# Nanobody substitutions against a bacterial cytidine deaminase

The starting design was a nanobody that lay against the N-terminus and first helix of a bacterial cytidine deaminase. All structures and changes in binding described here are a computational model's predictions, and none was observed in an experiment.

Target sequence: MSIKIDTLIIKSKDVLKNSYSKYSNFKVGASVLGDNGKVYVGTNIENSSYGLTICAERVAIFSAVSDGVKLINKLVLTSEEDNYITPCGACRQVLSEFSNKYTEIILVNKKGEFIIKTVEELLPLAFKI

Starting nanobody: EVQLQESGGGLVQAGGSLRLSCAASGSILEDGAMGWYRQAPGKQREVVAVILADGITSYVDSVKGRFTISRDNAKNTVYLQMNSLKPEDTAVYYCNVDSDDDDDLEEWGKGTLVTVSS

Backbone model:
């Protein structure tokens, strides 16, 4: 077990309760440990125009970057589902912009079990210019 | 190596209070997180509370409002104030601290037993 992963799981589960998920009733929580040692959180914020919906992980990532984070060390993703949920393709691309080979993506199920993935495993051959 | 010594456990009536202490020594990260965990009979060890070096705390829902984690960086000591104790809080309580490697809690102390009677 890692104390930092445990912290991120707790924070993700806490922020999930604030989800604005009126349209899907699907609550997601995310937390990010930045290269500055700080924790940032996000939860999904839906919109009636579905294309304007912001995923939990992007809220957390953008909060971190807005505070000066250059590199994400860890990202935790939680939901109320029994299975591990994974980021969508757009969120994987956003994540890849601020990650490296050591960045850990921790996917957590309802029981609190987790698996760890790298960004390369989630988005092989990511688009770069 | 990190060495951990938990203390302050005992038998207490429901509604009572206890304060746990954990002294840590050895190869400790000065800016590392510290945490309390517990293991009830027949269950897996679970996180209870965490405190970061900057003082930010996190608690699992089952203890929020009742337990308070704190730390004394000069003594490398972490505390858990447990109020309004319930029989469900009965467990062996363990502390842990960050090492240079951020992924490893391999070394646990002996823990301190907390028994909450109804």
């Amino acid at each position: 077990m890692s104390i930092k992963i445990d912290t991120l799981i707790i924070k993700s589960k806490d922020v999930l309760k604030n989800s604005y998920s009126k349209y899907s009733n699907f609550k997601v929580g995310a937390s990010v440990l930045g290269d500055n040692g700080k924790v940032y959180v996000g939860t999904n914020i839906e919109n009636s125009s579905y294309g304007l919906t912001i995923c939990a992980e992007r809220v957390a990532i953008f909060s971190a970057v807005s505070d000066g984070v250059k590199l994400i060390n860890k990202l935790v993703l939680t939901s109320e589902e029994d299975n591990y949920i994974t980021p969508c393709g757009a969120c994987r691309q956003v994540l890849s912009e601020f990650s490296n080979k050591y960045t850990e993506i921790i996917l957590v199920n309802k029981k609190g079990e987790f698996i760890i993935k790298t960004v390369e495993e989630l988005l092989p051959l990511a688009f770069k210019i | 190596e990190v060495q951990l010594q938990e203390s302050g456990g005992g038998l207490v009536q429901a509604g009572g209070s206890l304060r746990l202490s954990c002294a840590a020594s050895g190869s400790i990260l000065e800016d590392g997180a510290m945490g309390w965990y517990r293991q009830a009979p027949g269950k897996q060890r679970e996180v209870v509370a965490v405190i970061l070096a900057d003082g930010i705390t996190s608690y699992v829902d089952s203890v929020k409002g009742r337990f308070t984690i704190s730390r004394d960086n000069a003594k490398n000591t972490v505390y858990l104030q447990m109020n309004s104790l319930k029989p469900e809080d009965t467990a062996v309580y363990y502390c842990n601290v960050d090492s240079d490697d951020d992924d490893d809690l391999e070394e646990w102390g002996k823990g301190t037993l907390v028994t909450v009677s109804s």

Residues are numbered sequentially along each chain, without an antibody numbering scheme.

Much of the contact came from the nanobody's framework. Y37 and W108 packed on the target's M1, and Y37 also hydrogen-bonded to target D6. V47, V60 and the CDR2 residue S58 surrounded target I10, while A33 in CDR1, V50 in CDR2 and L105 in CDR3 met target I3. Farther along the helix, the binder's D61 and K64 formed salt bridges with target K17 and D14, respectively.

Each variant was built from and compared with the best design so far, called the template.

## G35S

G35, in CDR1, only grazed target I3. Replacing it with serine was predicted to be severely damaging. The model could not place the variant reliably, so the cause is uncertain, but this position may have little room for a side chain.

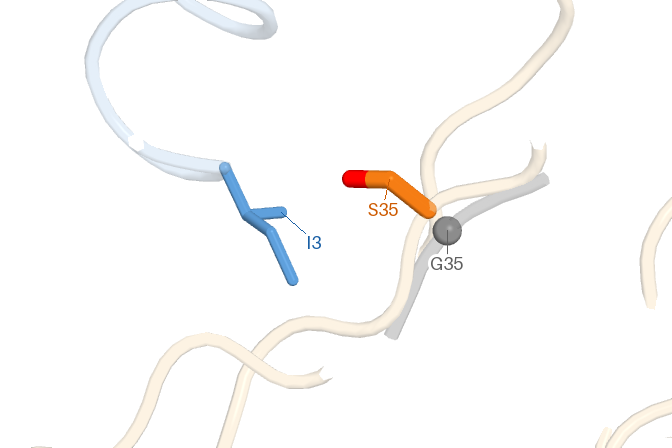
G35S near target I3, with the old side chain in gray, the new one in orange and target residues in blue. Dashes in these pictures mark polar contacts in a single prediction; the discussion ignores those that don't recur across predictions.

## A33E + D103N + L105P

A33 rested on target I3. In CDR3, D103 brushed target M1 and S2, and L105 packed on both of those and on I3. The variant came out far behind in the prediction, with no dependable pose. Either a charge beside an isoleucine or a proline constraining the loop could have been responsible.

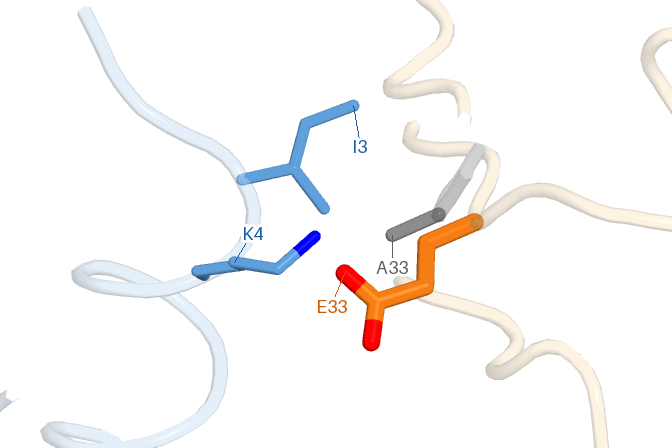
A33E with target I3 and K4.

## L105N

This substitution put a small amide in place of the leucine covering the target's first three residues. It was predicted to be advantageous and became the template. N105 made only faint contact with target M1, against which the binder's N96 now packed. Lost packing does not readily explain a gain, though the leucine may have crowded the target's N-terminus.

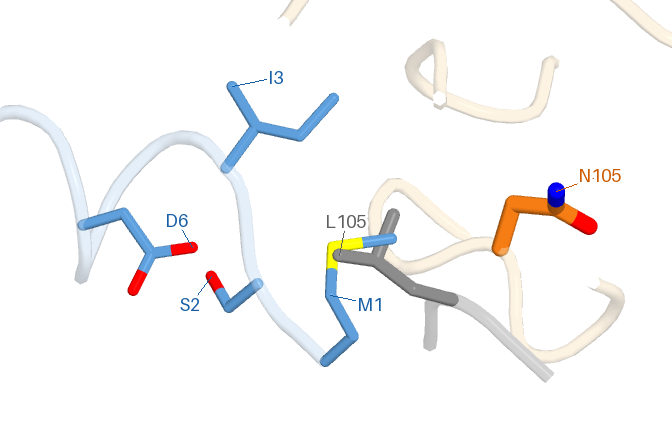
L105N with target M1, S2, I3 and D6.

## A33D

The methyl group of A33 lay against target I3. Aspartate here was inferior by the score, and the template was kept. D33 still packed on I3 and added contact and a hydrogen bond with target T7. In this setting, one hydrogen bond may not have repaid the cost of partly burying a carboxylate without a charged partner.

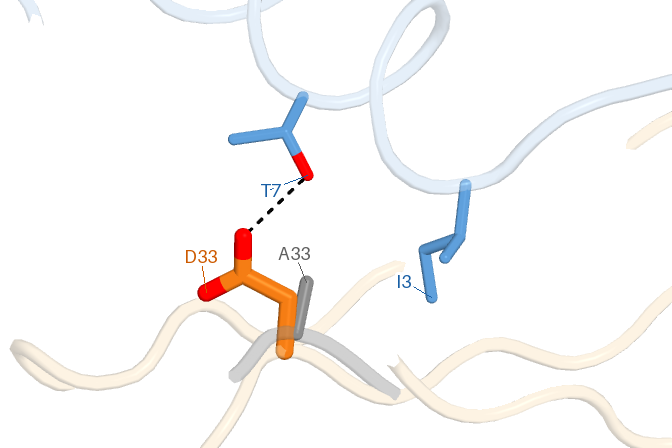
A33D with target I3 and T7.

## A33F + G35M + V50I

All three original residues faced target I3, with A33 and V50 packing on it and G35 at the margin. Enlarging them together was expected to hurt badly. No credible pose emerged, perhaps because three bigger side chains competed for the space around one isoleucine.

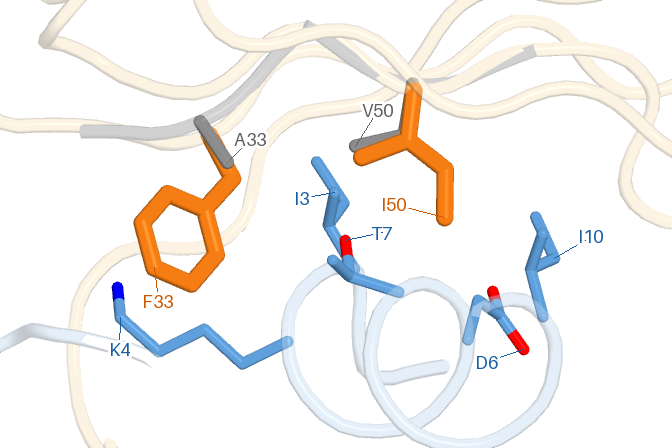
V50I and A33F with target I3, K4, D6, T7 and I10.

## V50S + L52Y + N105W

In CDR2, V50 packed on target I3 and L52 on target T7, while N105 in CDR3 skimmed target M1. The prediction put this variant far behind. Its placement was unresolved, leaving it unclear whether the lost valine or the two added aromatic side chains mattered more.

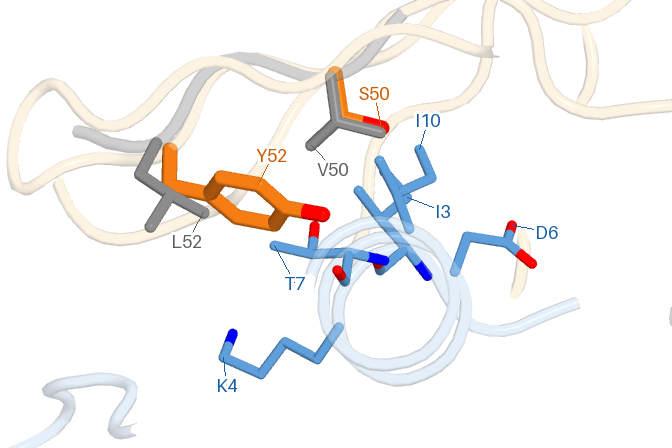
L52Y and V50S with target I3, K4, D6, T7 and I10.

## M34T + S58Y + D98E

M34 in CDR1 lightly touched target I3, S58 packed on target I10, and D98 in CDR3 formed a salt bridge with target K4. The combination was predicted to be strongly damaging. T34 and Y58 kept their predecessors' contacts, while E98 packed on I3 and K4 without the salt bridge. The binder's V47 lost I10, and its N96 lost target M1. The bulky tyrosine may have disturbed the fit, although its effect was not isolated.

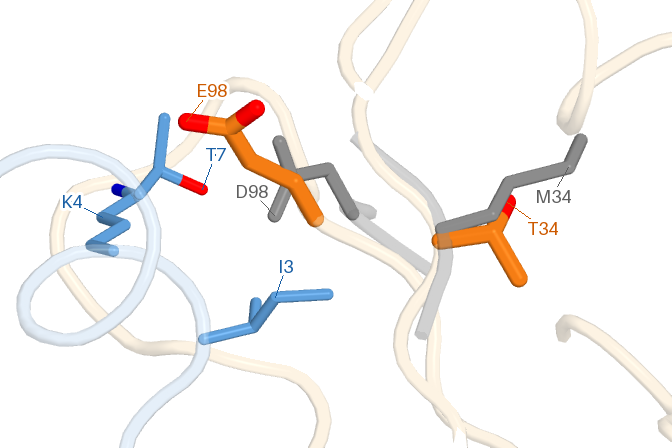
D98E and M34T with target I3, K4 and T7.

## L29Y + T57S + N105R

These positions, one in each CDR, had only marginal contacts: L29 with target K4, T57 with target K11 and N105 with target M1. The variant came out behind in the prediction. Y29 remained marginal, S57 and R105 found no lasting partner, and the binder's N96 came off M1. An arginine may also have been unwelcome near the target's positively charged N-terminal region.

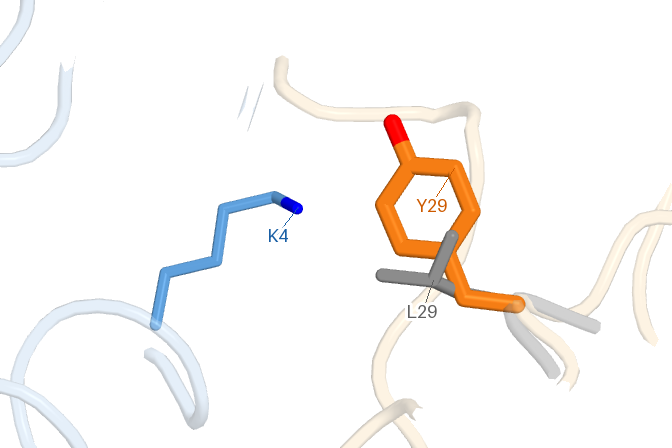
L29Y with target K4.

## A33S + I56E + D98E

A33 packed on target I3, I56 in CDR2 brushed target K11, and D98 paired with target K4. The variant was superior by the score, and all three substitutions were carried forward.

S33 kept the contact with I3, and E56 packed on K11 and formed a salt bridge with it. E98 retained the bridge to K4 while hydrogen-bonding to target S2 and to the backbone of I3 and K4. Backbone NH groups at the start of a helix lack partners within it, so a carboxylate suits them, and glutamate's extra carbon probably supplied the reach. The binder's S99 also gained a backbone hydrogen bond to K4, and its D102 bridged to target K4 and K74. E98 had not made this network alongside T34 and Y58, so its role seemed to depend on context.

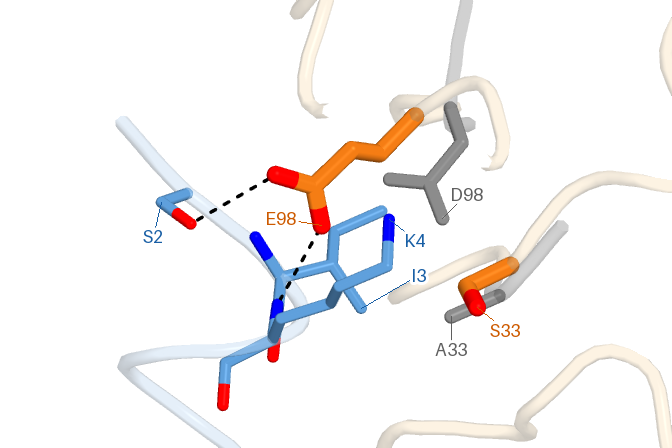
D98E and A33S with target S2, I3 and K4.

## G35R + T57R + N105G

G35, T57 and N105 made glancing contact with target I3, K11 and M1, respectively. These substitutions were expected to hurt greatly. The model found no trustworthy arrangement of the complex. Arginine at 35 may have been too large, and both arginines added positive charge toward a lysine-rich helix.

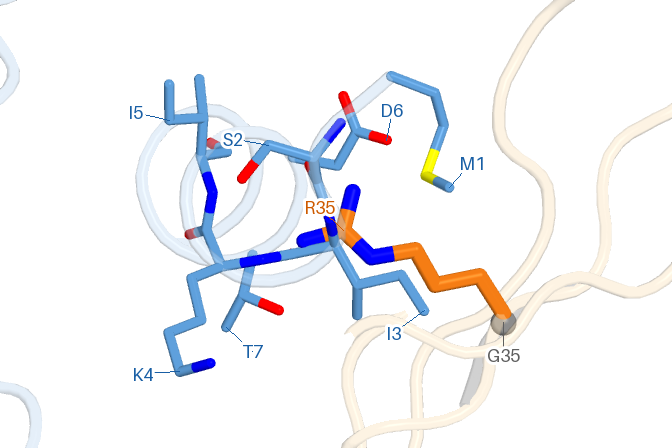
G35R with the target's N-terminal residues, M1 through T7.

## S58L

S58 sat against target I10. Leucine at this position was far inferior by the score. It packed on both T7 and I10 of the target, but the pose shifted. The binder's S33 and V50 lost target I3, its Y37 lost target M1, and its Q44 picked up target E113. On this template, the local gain apparently came at the cost of the grip on the N-terminus.

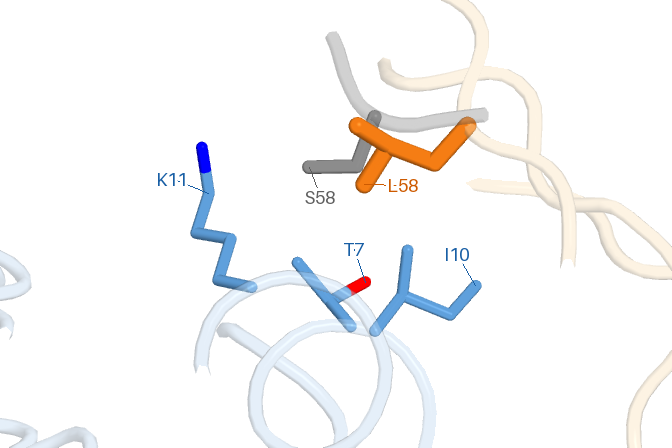
S58L with target T7, I10 and K11.

## S33Q + S58G + D102S

S33 packed on target I3 and S58 on target I10, while D102 bridged to target K4 and K74 but lay near the like-charged target E104. The set was predicted to be heavily damaging. Q33 added a hydrogen bond to target T7, but G58 scarcely reached I10 and S102 had no stable contact. The binder's V50 moved from I3 to I10, N96 lost target M1, and E98 lost its hydrogen bond to target S2. The missing salt bridges and weakened N-terminal contacts plausibly outweighed the new bond.

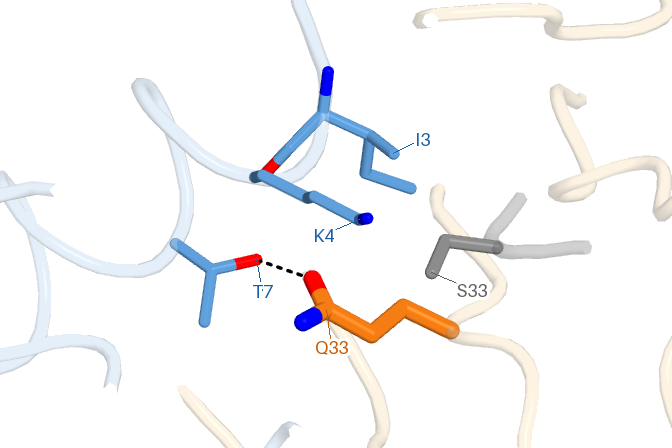
S33Q with target I3, K4 and T7.

## G32L + M34T + S58L

G32 in CDR1 had no consistent target contact, M34 grazed target I3, and S58 packed on target I10. This variant fell far behind in the prediction. Neither L32 nor T34 engaged the target, while L58 spread across its T7, I10 and K11. As with S58L alone, the binder's S33 and V50 let go of I3 and its Y37 of M1, suggesting the same trade.

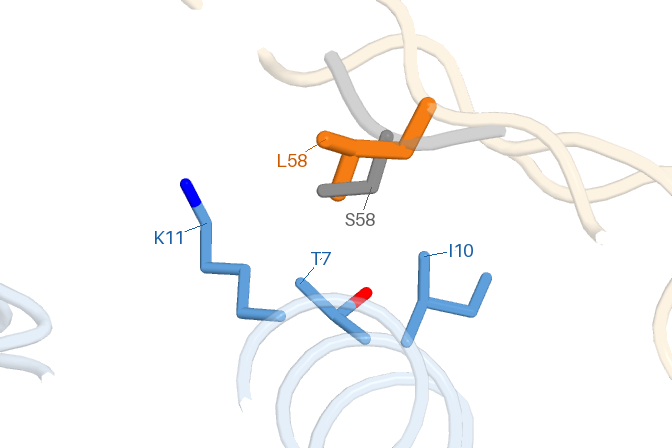
S58L with target T7, I10 and K11.

## G35N + L52W + D104H

G35 was just within reach of target I3, L52 packed on target T7, and D104 in CDR3 packed on target M1. The predicted effect was very damaging, and no pose could be assigned with confidence. The substitutions cannot be separated, but this was another poor result with a side chain at 35.

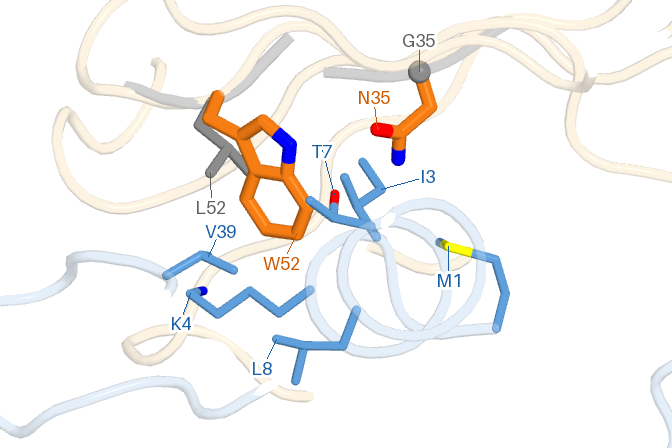
L52W and G35N with nearby target residues, including M1, I3, K4 and T7.

## S33D + M34T + S58L

S33 rested on target I3, M34 lay at that residue's edge, and S58 met target I10. Together the substitutions came out ahead in the prediction, and the variant became the template.

D33 formed a salt bridge with target K4, T34 still grazed I3, and L58 covered target T7, I10 and K11. Some packing was lost, between binder V47 and I10, V50 and T7, and E56 and K11. This time, however, the binder's Y37 kept target M1 and its V50 kept I3.

Each substitution had appeared in a losing variant. One reading is that D33, now paired with a lysine instead of hydrogen-bonded to T7, held the start of the helix while L58 packed farther along. No variant tested that contribution alone.

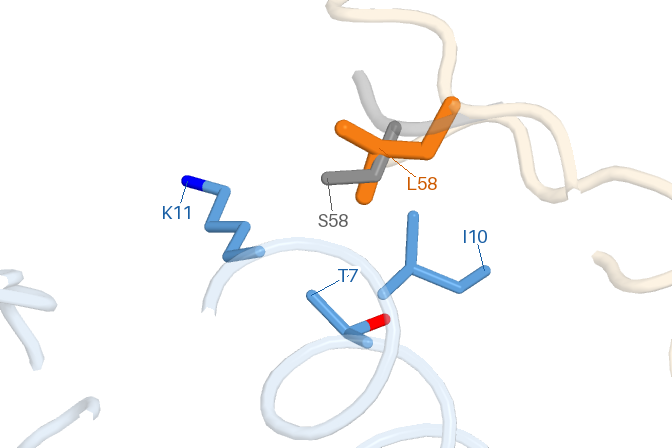
S58L with target T7, I10 and K11.

## D33A + L52F + E98D

D33 paired with target K4, L52 lightly touched target T7, and E98 packed on target I3 and hydrogen-bonded to the backbone of I3 and K4. The changes were expected to hurt severely. A33 and D98 packed on I3, and F52 on T7, but the salt bridge and backbone hydrogen bonds were gone. Nonpolar contact apparently could not replace those polar anchors.

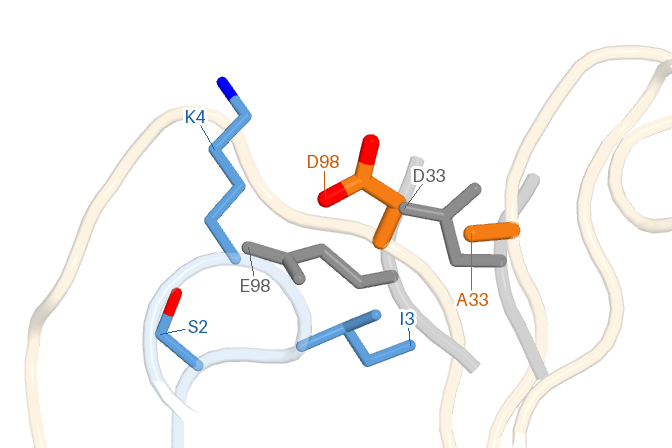
E98D and D33A with target S2, I3 and K4.

## G35S

In the current template, G35 still only skimmed target I3. Serine was far inferior by the score and was not kept. S35 brushed target K4, while the binder's D33 lost its bridge to K4, Y37 lost target M1 and V50 lost I3. Even a small side chain here seemed to dislodge the target's N-terminal end.

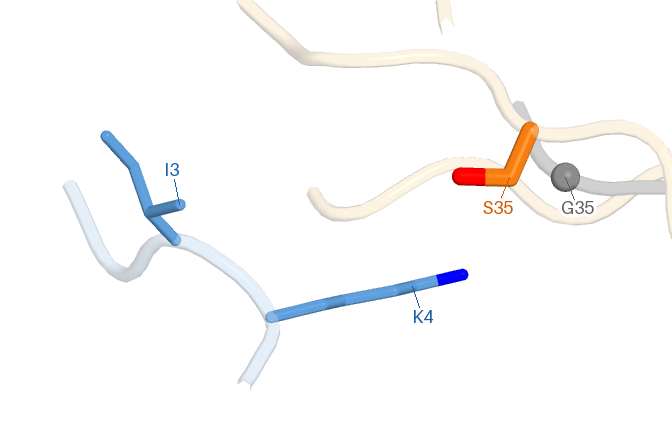
G35S with target I3 and K4.

## The final design

The best design came from the S33D + M34T + S58L variant and differed from the start by A33D + M34T + I56E + S58L + D98E + L105N. It came out far ahead of the starting nanobody in the prediction, with a confidently modelled interface.

Final nanobody: EVQLQESGGGLVQAGGSLRLSCAASGSILEDGDTGWYRQAPGKQREVVAVILADGETLYVDSVKGRFTISRDNAKNTVYLQMNSLKPEDTAVYYCNVESDDDDDNEEWGKGTLVTVSS

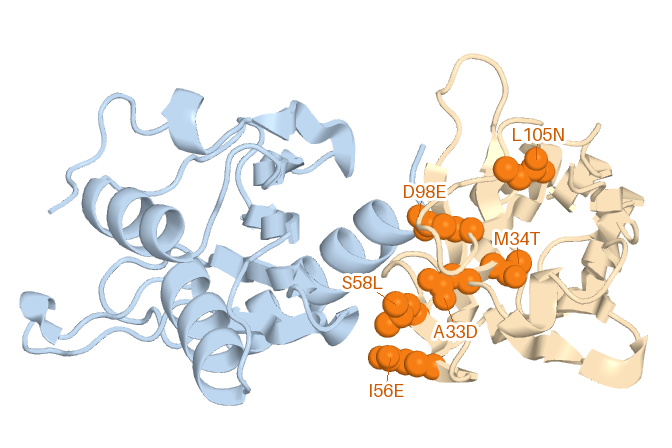
The final complex, with the target in pale blue, the binder in pale orange and side chains that differ from the start as orange spheres.

## What this target wants from a binder

The predictions favored a nonpolar surface along the helix, with acidic residues facing its lysines. The binder's Y37, R45, D104 and W108 enclosed target M1, and Y37 also hydrogen-bonded to target D6. Binder Y37 and V50 packed on target I3, V47 on D6, and L58 and V60 on I10. Among the charges, binder D33 paired with target K4, E56 with K11, D61 with K17 and K64 with D14. Glutamate at binder position 98 reached the backbone at the start of the helix, and asparagine was preferred to leucine at 105.

Glycine was favored at binder position 35, where every variant with a side chain fared far worse. Variants adding arginines, or aromatic residues at 52, also lost, although always with other substitutions present. D33 and L58 were favored together, alongside T34, but each lost when introduced alone. Above all, the predictions argued against gaining local contact at the expense of the hold on target M1, I3 and K4.